Designing a minibinder against a HicB family antitoxin

How do you get a helical binder to grip a patch that mixes small strand side chains, loop backbone and charges of both signs? Covering nonpolar surface is generally favorable, but every polar group buried along with it loses water and needs a new partner. That is the problem posed by this site on a type II toxin-antitoxin system HicB family antitoxin from Paludibaculum.

The target sequence: MADQYIAVVEQGERNLSAYFPDLPGCVATGSDLEELKANLAVALRRHLEAMRAHGEEPPAPGTQFLTVETP

The starting 90-residue minibinder: MSEELRKKVEDIAEDHKELATIVMKRQPGKYKGSRESIAFSYRLQMRDFIEENVKDEEERKEAYKLAEELFEKYFEEAEKEAEEWEKKNR

This is the structural model for those sequences.
Amino acid sequence: MADQYIAVVEQGERNLSAYFPDLPGCVATGSDLEELKANLAVALRRHLEAMRAHGEEPPAPGTQFLTVETP
Amino acid sequence: MSEELRKKVEDIAEDHKELATIVMKRQPGKYKGSRESIAFSYRLQMRDFIEENVKDEEERKEAYKLAEELFEKYFEEAEKEAEEWEKKNR
């Protein structure tokens, strides 16, 4: 099982927001990608710890990225 | 508290309202379960900001009080917006 989850990043008015498609409710913000990535790591750790503390197994990552160039 | 401090507290609160709105639109049906995660992000950022930038104890109390009031107000506003968005988009 991979131990990486995909985060989708959206640009907001003043900062960035992100969520994990495979972990509903696990979210973070950041003023740039570096800060966002750090905050996502913290949010992810806490989310997974909370799931396990309640006897839930974290779901397997099921999201992939593809990029397609426009001709 | 100063006008500058109030504005920065409001900006952080608005940023988290925006986060809530995004989550509610992208993960419909899951946004109420996300309240705790959003609140944690908000509290962490707000605490870091207030502790680093506000030294006066009375101003800190005022900033934290405003921050809490804004979170409650803005999260409720985001919920209403999400409900209306869902009605329009079925």

Each step edits the running best, and edits carry forward only where I say so. All structures here, and every gain, loss or tie, are computed rather than measured.

1. So, D15E/L19I/V23L versus the starting design: the variant is predicted to bind far more weakly. All three positions lie on binder helix 1. Originally, Asp15 forms a salt bridge with target Arg14, Leu19 rests on target Ser17, Val27, Ala28 and Thr29, and Val23 meets target Val27. The variant cannot be placed reliably on the target. These swaps preserve chemistry, which suggests that shape matters, but none can be blamed individually.

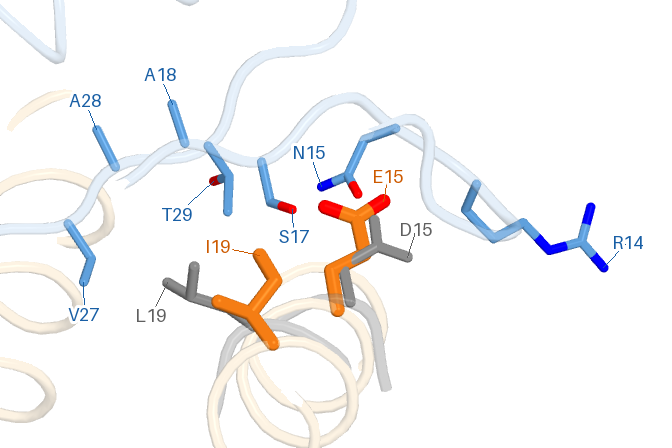
Binder edits L19I and D15E near target Arg14, Asn15, Ser17 and Val27 to Thr29, with old side chains gray, new ones orange and target residues blue. In every panel, a dashed line is a polar contact in that particular model; the text goes by what most predictions agree on, which may be fewer bonds.

2. Y42I likely leaves binding neither tighter nor looser than the running best. Neither tyrosine nor isoleucine at this helix 2 position holds a lasting contact with the target. A few contacts change elsewhere, such as binder His16 meeting target Thr29, but the edit is not kept.

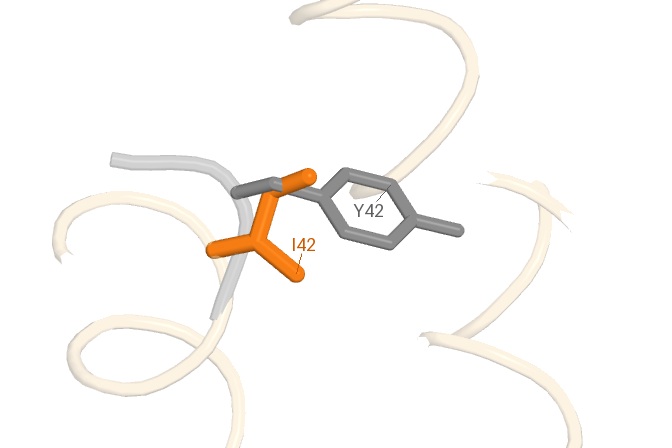
Binder edit Y42I, with no target residue near enough to draw.

3. Predicted effect on affinity, Q27L/S34L: beneficial. In the binder loop, Gln27 touches target Tyr19 and Pro24 and hydrogen bonds to the backbone of target Phe20 and Gly25. Leucine gives up those bonds but stays against Tyr19. On helix 2, Ser34 lies against target Gly25, whereas Leu34 grazes target Gly25 and Val27. Nonpolar side chains may be cheaper to bury here, though the credit belongs to the pair. Both edits carry forward.

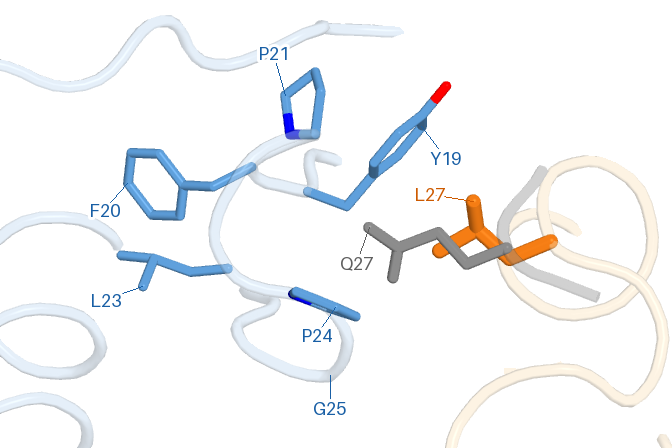
Binder edit Q27L beside target Tyr19, Phe20, Pro24 and Gly25.

4. Adding E18T to the binder should make binding weaker. Glu18, on helix 1, lies against target Gly12 and Arg14 and hydrogen bonds to the backbone of target Glu13, Arg14 and Asn15. Threonine only brushes target Ser17. A carboxylate is a good partner for a loop's backbone NH groups, and threonine is probably too short to substitute. Glu18 stays.

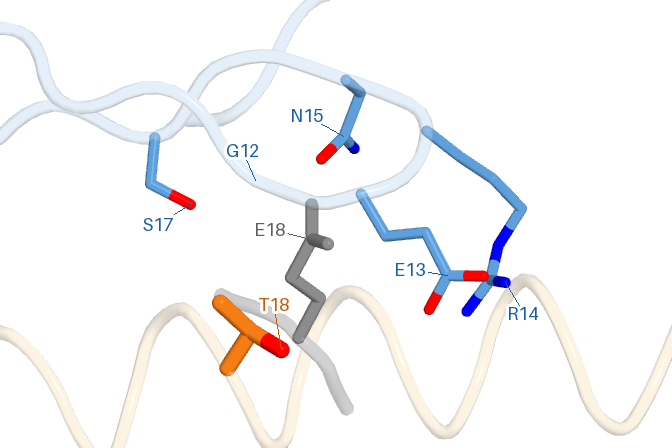
Binder edit E18T with target Gly12 to Asn15 and Ser17.

5. So, L19A/R35F/Y64L versus the running best: the variant is expected to bind much more weakly, and no trustworthy complex emerges. Binder Arg35 (helix 2) and Tyr64 (helix 3) have no stable target contacts to lose. Trimming Leu19 away from the target strands is therefore the obvious suspect, although the other edits could disturb the binder's fold.

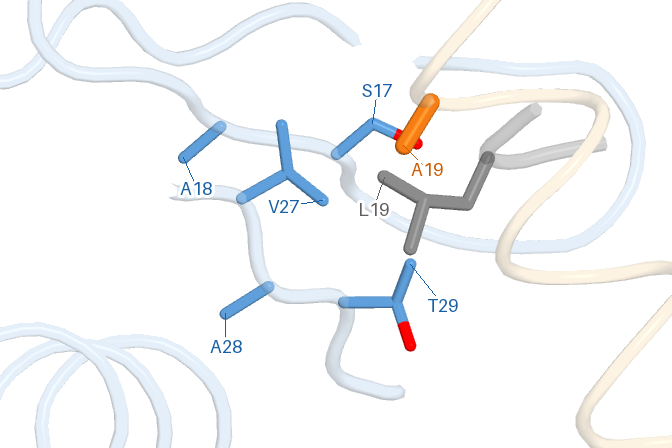
Binder edit L19A opposite target Ser17, Ala18 and Val27 to Thr29.

6. D15Y likely makes this a much looser binder than the running best. Asp15 pairs with target Arg14 and sits against target Asn15, while the tyrosine variant finds no dependable binding position. Either the lost charge or the bulky ring could be responsible.

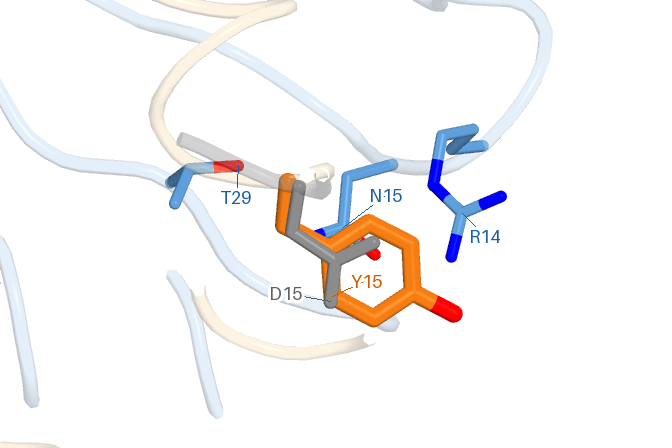
Binder edit D15Y, overlaid on the earlier design's pose, with target Arg14, Asn15 and Thr29.

7. Effect on affinity, D15N: none expected. The binder's new asparagine replaces the salt bridge to target Arg14 with a hydrogen bond and still touches target Asn15. Charge thus seems dispensable here, which points to size or shape as the trouble with tyrosine. The running best retains Asp15.

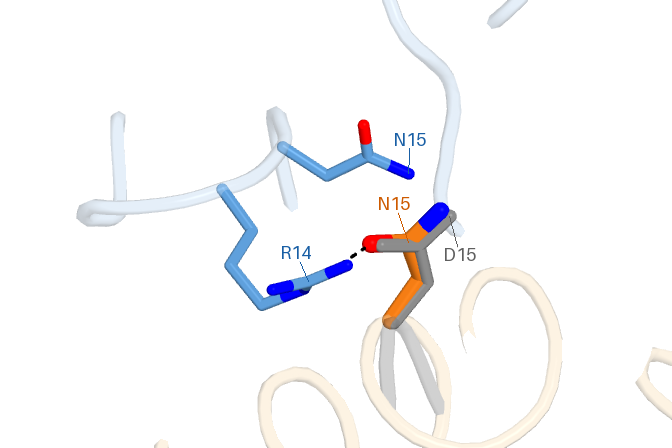
Binder edit D15N next to target Arg14 and Asn15.

8. Adding E14L should make binding tighter. On helix 1, Glu14 both lies against target Arg14 and forms a salt bridge with it, and leucine keeps only the packing. Arginine has a sizable hydrocarbon stem, and covering it may be worth more than another ion pair when binder Asp11 and Asp15 already supply negative charge. Leu14 carries forward.

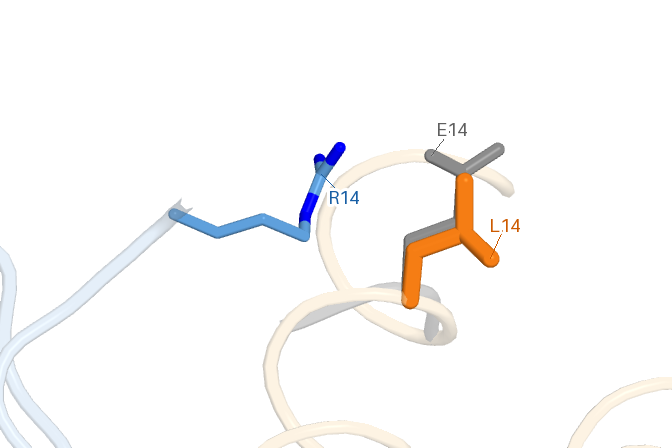
Binder edit E14L alongside target Arg14.

9. So, L14E/L19A versus the running best: predicted binding is far weaker. Glu14 regains its salt bridge to target Arg14, but Ala19 reaches only target Val27, losing Ser17, Ala28 and Thr29. The binder shifts, and its His16 and Ile22 leave target Thr29 and Ser17, respectively. Undoing step 8 presumably explains part of the drop, and its size suggests that shrinking Leu19 costs something too.

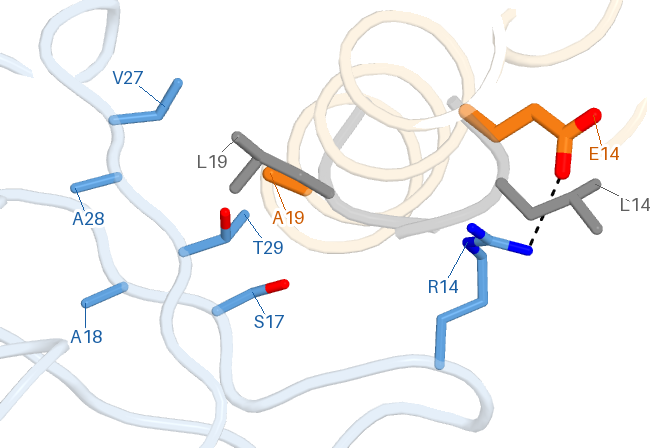
Binder edits L19A and L14E with target Arg14, Ser17 and Val27 to Thr29.

10. H16S likely loosens binding greatly relative to the running best. His16, on helix 1, leans on target Thr29, and with serine there is no reliable docked arrangement. The ring may provide packing or helix support that serine cannot, although that contact alone hardly explains so large an effect.

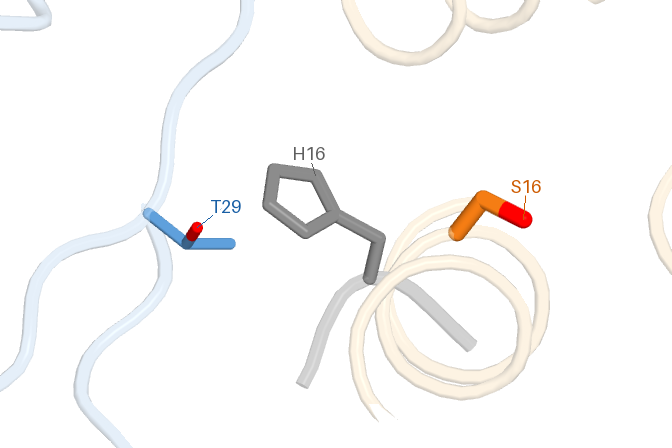
Binder edit H16S beside target Thr29.

11. Predicted effect on affinity, L14E/I38Y/S41V: detrimental. Glu14 again pairs with target Arg14. On helix 2, Tyr38 only skims target Val27, as isoleucine does. Val41 settles against that same valine, replacing serine's light touch on target Ala28 and Thr29. Binder Gln45 also loses its hydrogen bond to the Thr29 backbone. Reverting Leu14 could account for the decline, so the helix 2 edits are hard to judge.

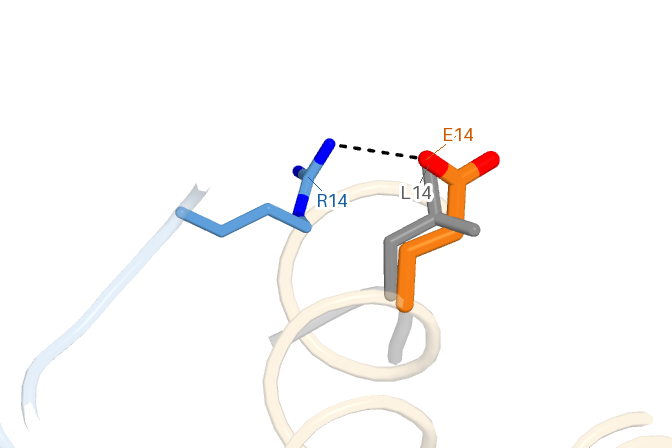
Binder edit L14E facing target Arg14.

12. Adding L19F/F40D should weaken binding sharply. The variant has no convincing placement on the target. Phenylalanine may be too big for Leu19's seat on the target strands. Meanwhile, aspartate removes the helix 2 ring that rests on target Val42 and Arg46. Either edit could be the cause.

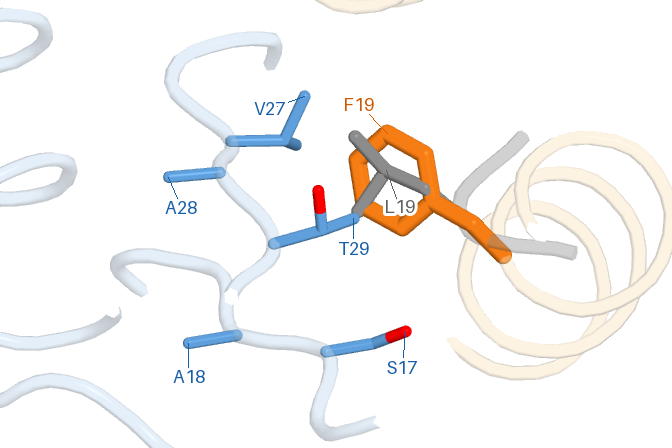
Binder edit L19F opposite target Ser17, Ala18 and Val27 to Thr29.

13. So, D11N/D15N/Y42I versus the running best: the variant is predicted to bind tighter. Both helix 1 aspartates trade salt bridges with target Arg14 for asparagine hydrogen bonds, and Ile42 lightly touches target Val27. Helix 2 gains packing on target Pro24 and Gly25, while binder Phe40 leaves target Val42 and Arg46. Neutral amides may cost less to strip of water than clustered acids. D15N and Y42I each tied in earlier backgrounds, but D11N is untested alone, so the gain belongs to the set. All three carry forward.

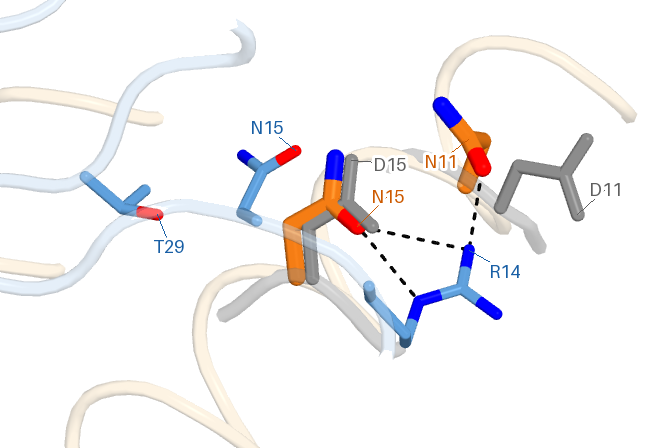
Binder edits D15N and D11N near target Arg14, Asn15 and Thr29.

14. Y31W likely makes a tighter binder than the running best. Tyr31, at the start of helix 2, touches target Pro24, yet tryptophan makes no persistent target contact. The contacts do not explain this gain, and better packing within the binder is only a guess. Trp31 carries forward.

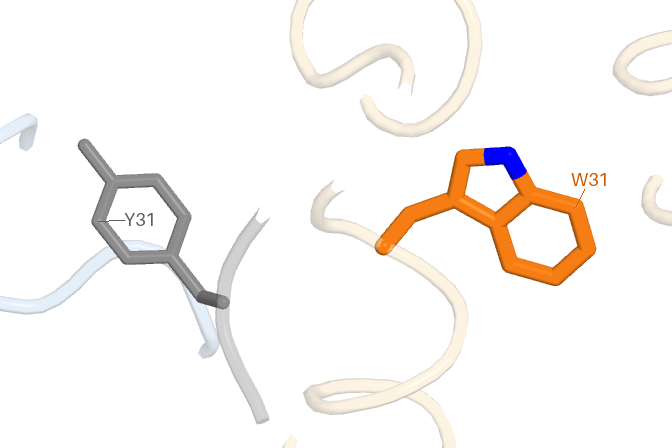
Binder edit Y31W, with the old binder overlaid on the new pose and no target residue near enough to draw.

15. Effect on affinity, L34H: none expected. Leucine and histidine both rest against target Pro24 from helix 2, so this spot seems to accept either an aliphatic chain or a polar ring. Leu34 stays.

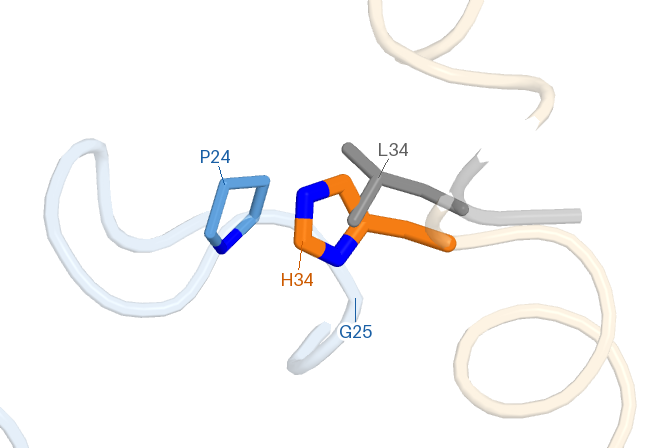
Binder edit L34H by target Pro24 and Gly25.

16. Adding L27I/S41Q should leave binding about the same. In the loop, Ile27 keeps leucine's contacts with target Tyr19 and Pro24. Binder Ser41 hydrogen bonds to the backbone of target Val27, whereas the longer glutamine touches target Ala43 and bonds to its backbone instead. That looks like an even trade, and neither edit is kept.

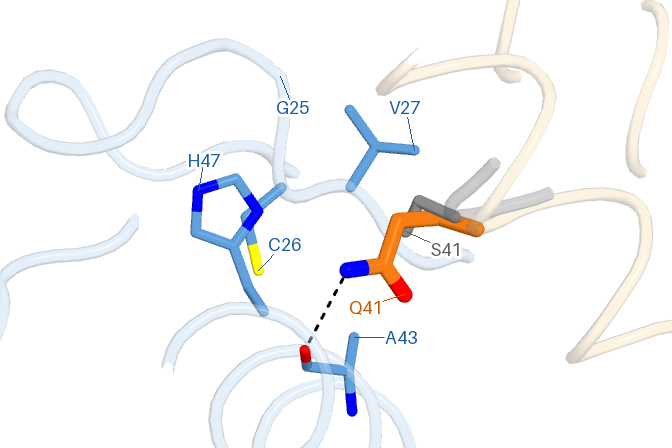
Binder edit S41Q among target Gly25 to Val27, Ala43 and His47.

The overall best is the step 14 design, D11N/E14L/D15N/Q27L/Y31W/S34L/Y42I. It is predicted to bind far better than the start, with a confidently modelled interface.

Its sequence: MSEELRKKVENIALNHKELATIVMKRLPGKWKGLRESIAFSIRLQMRDFIEENVKDEEERKEAYKLAEELFEKYFEEAEKEAEEWEKKNR

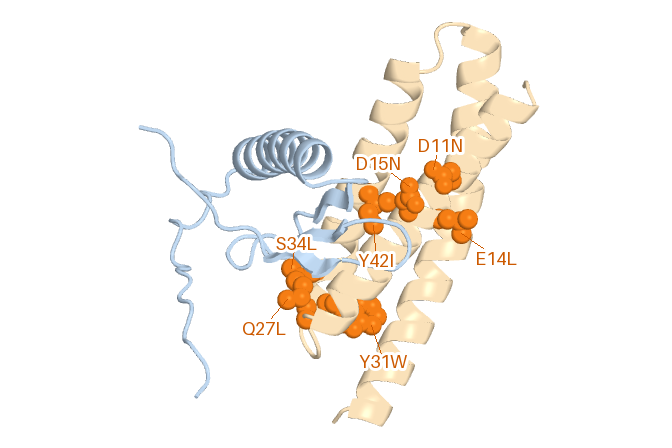
The whole final complex, with the target pale blue, the binder pale orange and side chains that differ from the start as orange spheres.

So what does this target want? The predictions favor an interface built around binder helix 1, with leucine at 19 across the target strands, histidine at 16 against target Thr29, and glutamate at 18 reaching the target's loop backbone. Around target Arg14, they favor leucine at binder position 14 and compact hydrogen bonding residues at 11 and 15, where charge appears unnecessary.

Near target Tyr19 and Pro24, the favored design has an aliphatic residue at binder position 27 and leucine at 34, where histidine does about as well. Tryptophan at 31 is preferred for unclear reasons. Binder Arg26 and Asp48 form modelled salt bridges with target Glu10 and Arg46, respectively, though no step tests them.

The predictions argue against shortening binder residues 16 or 18, putting a large ring at 15, or returning glutamate to 14 just to gain a salt bridge. They also counsel leaving Leu19 alone: every variant that replaces it is predicted to bind far more weakly, although each carries other edits too.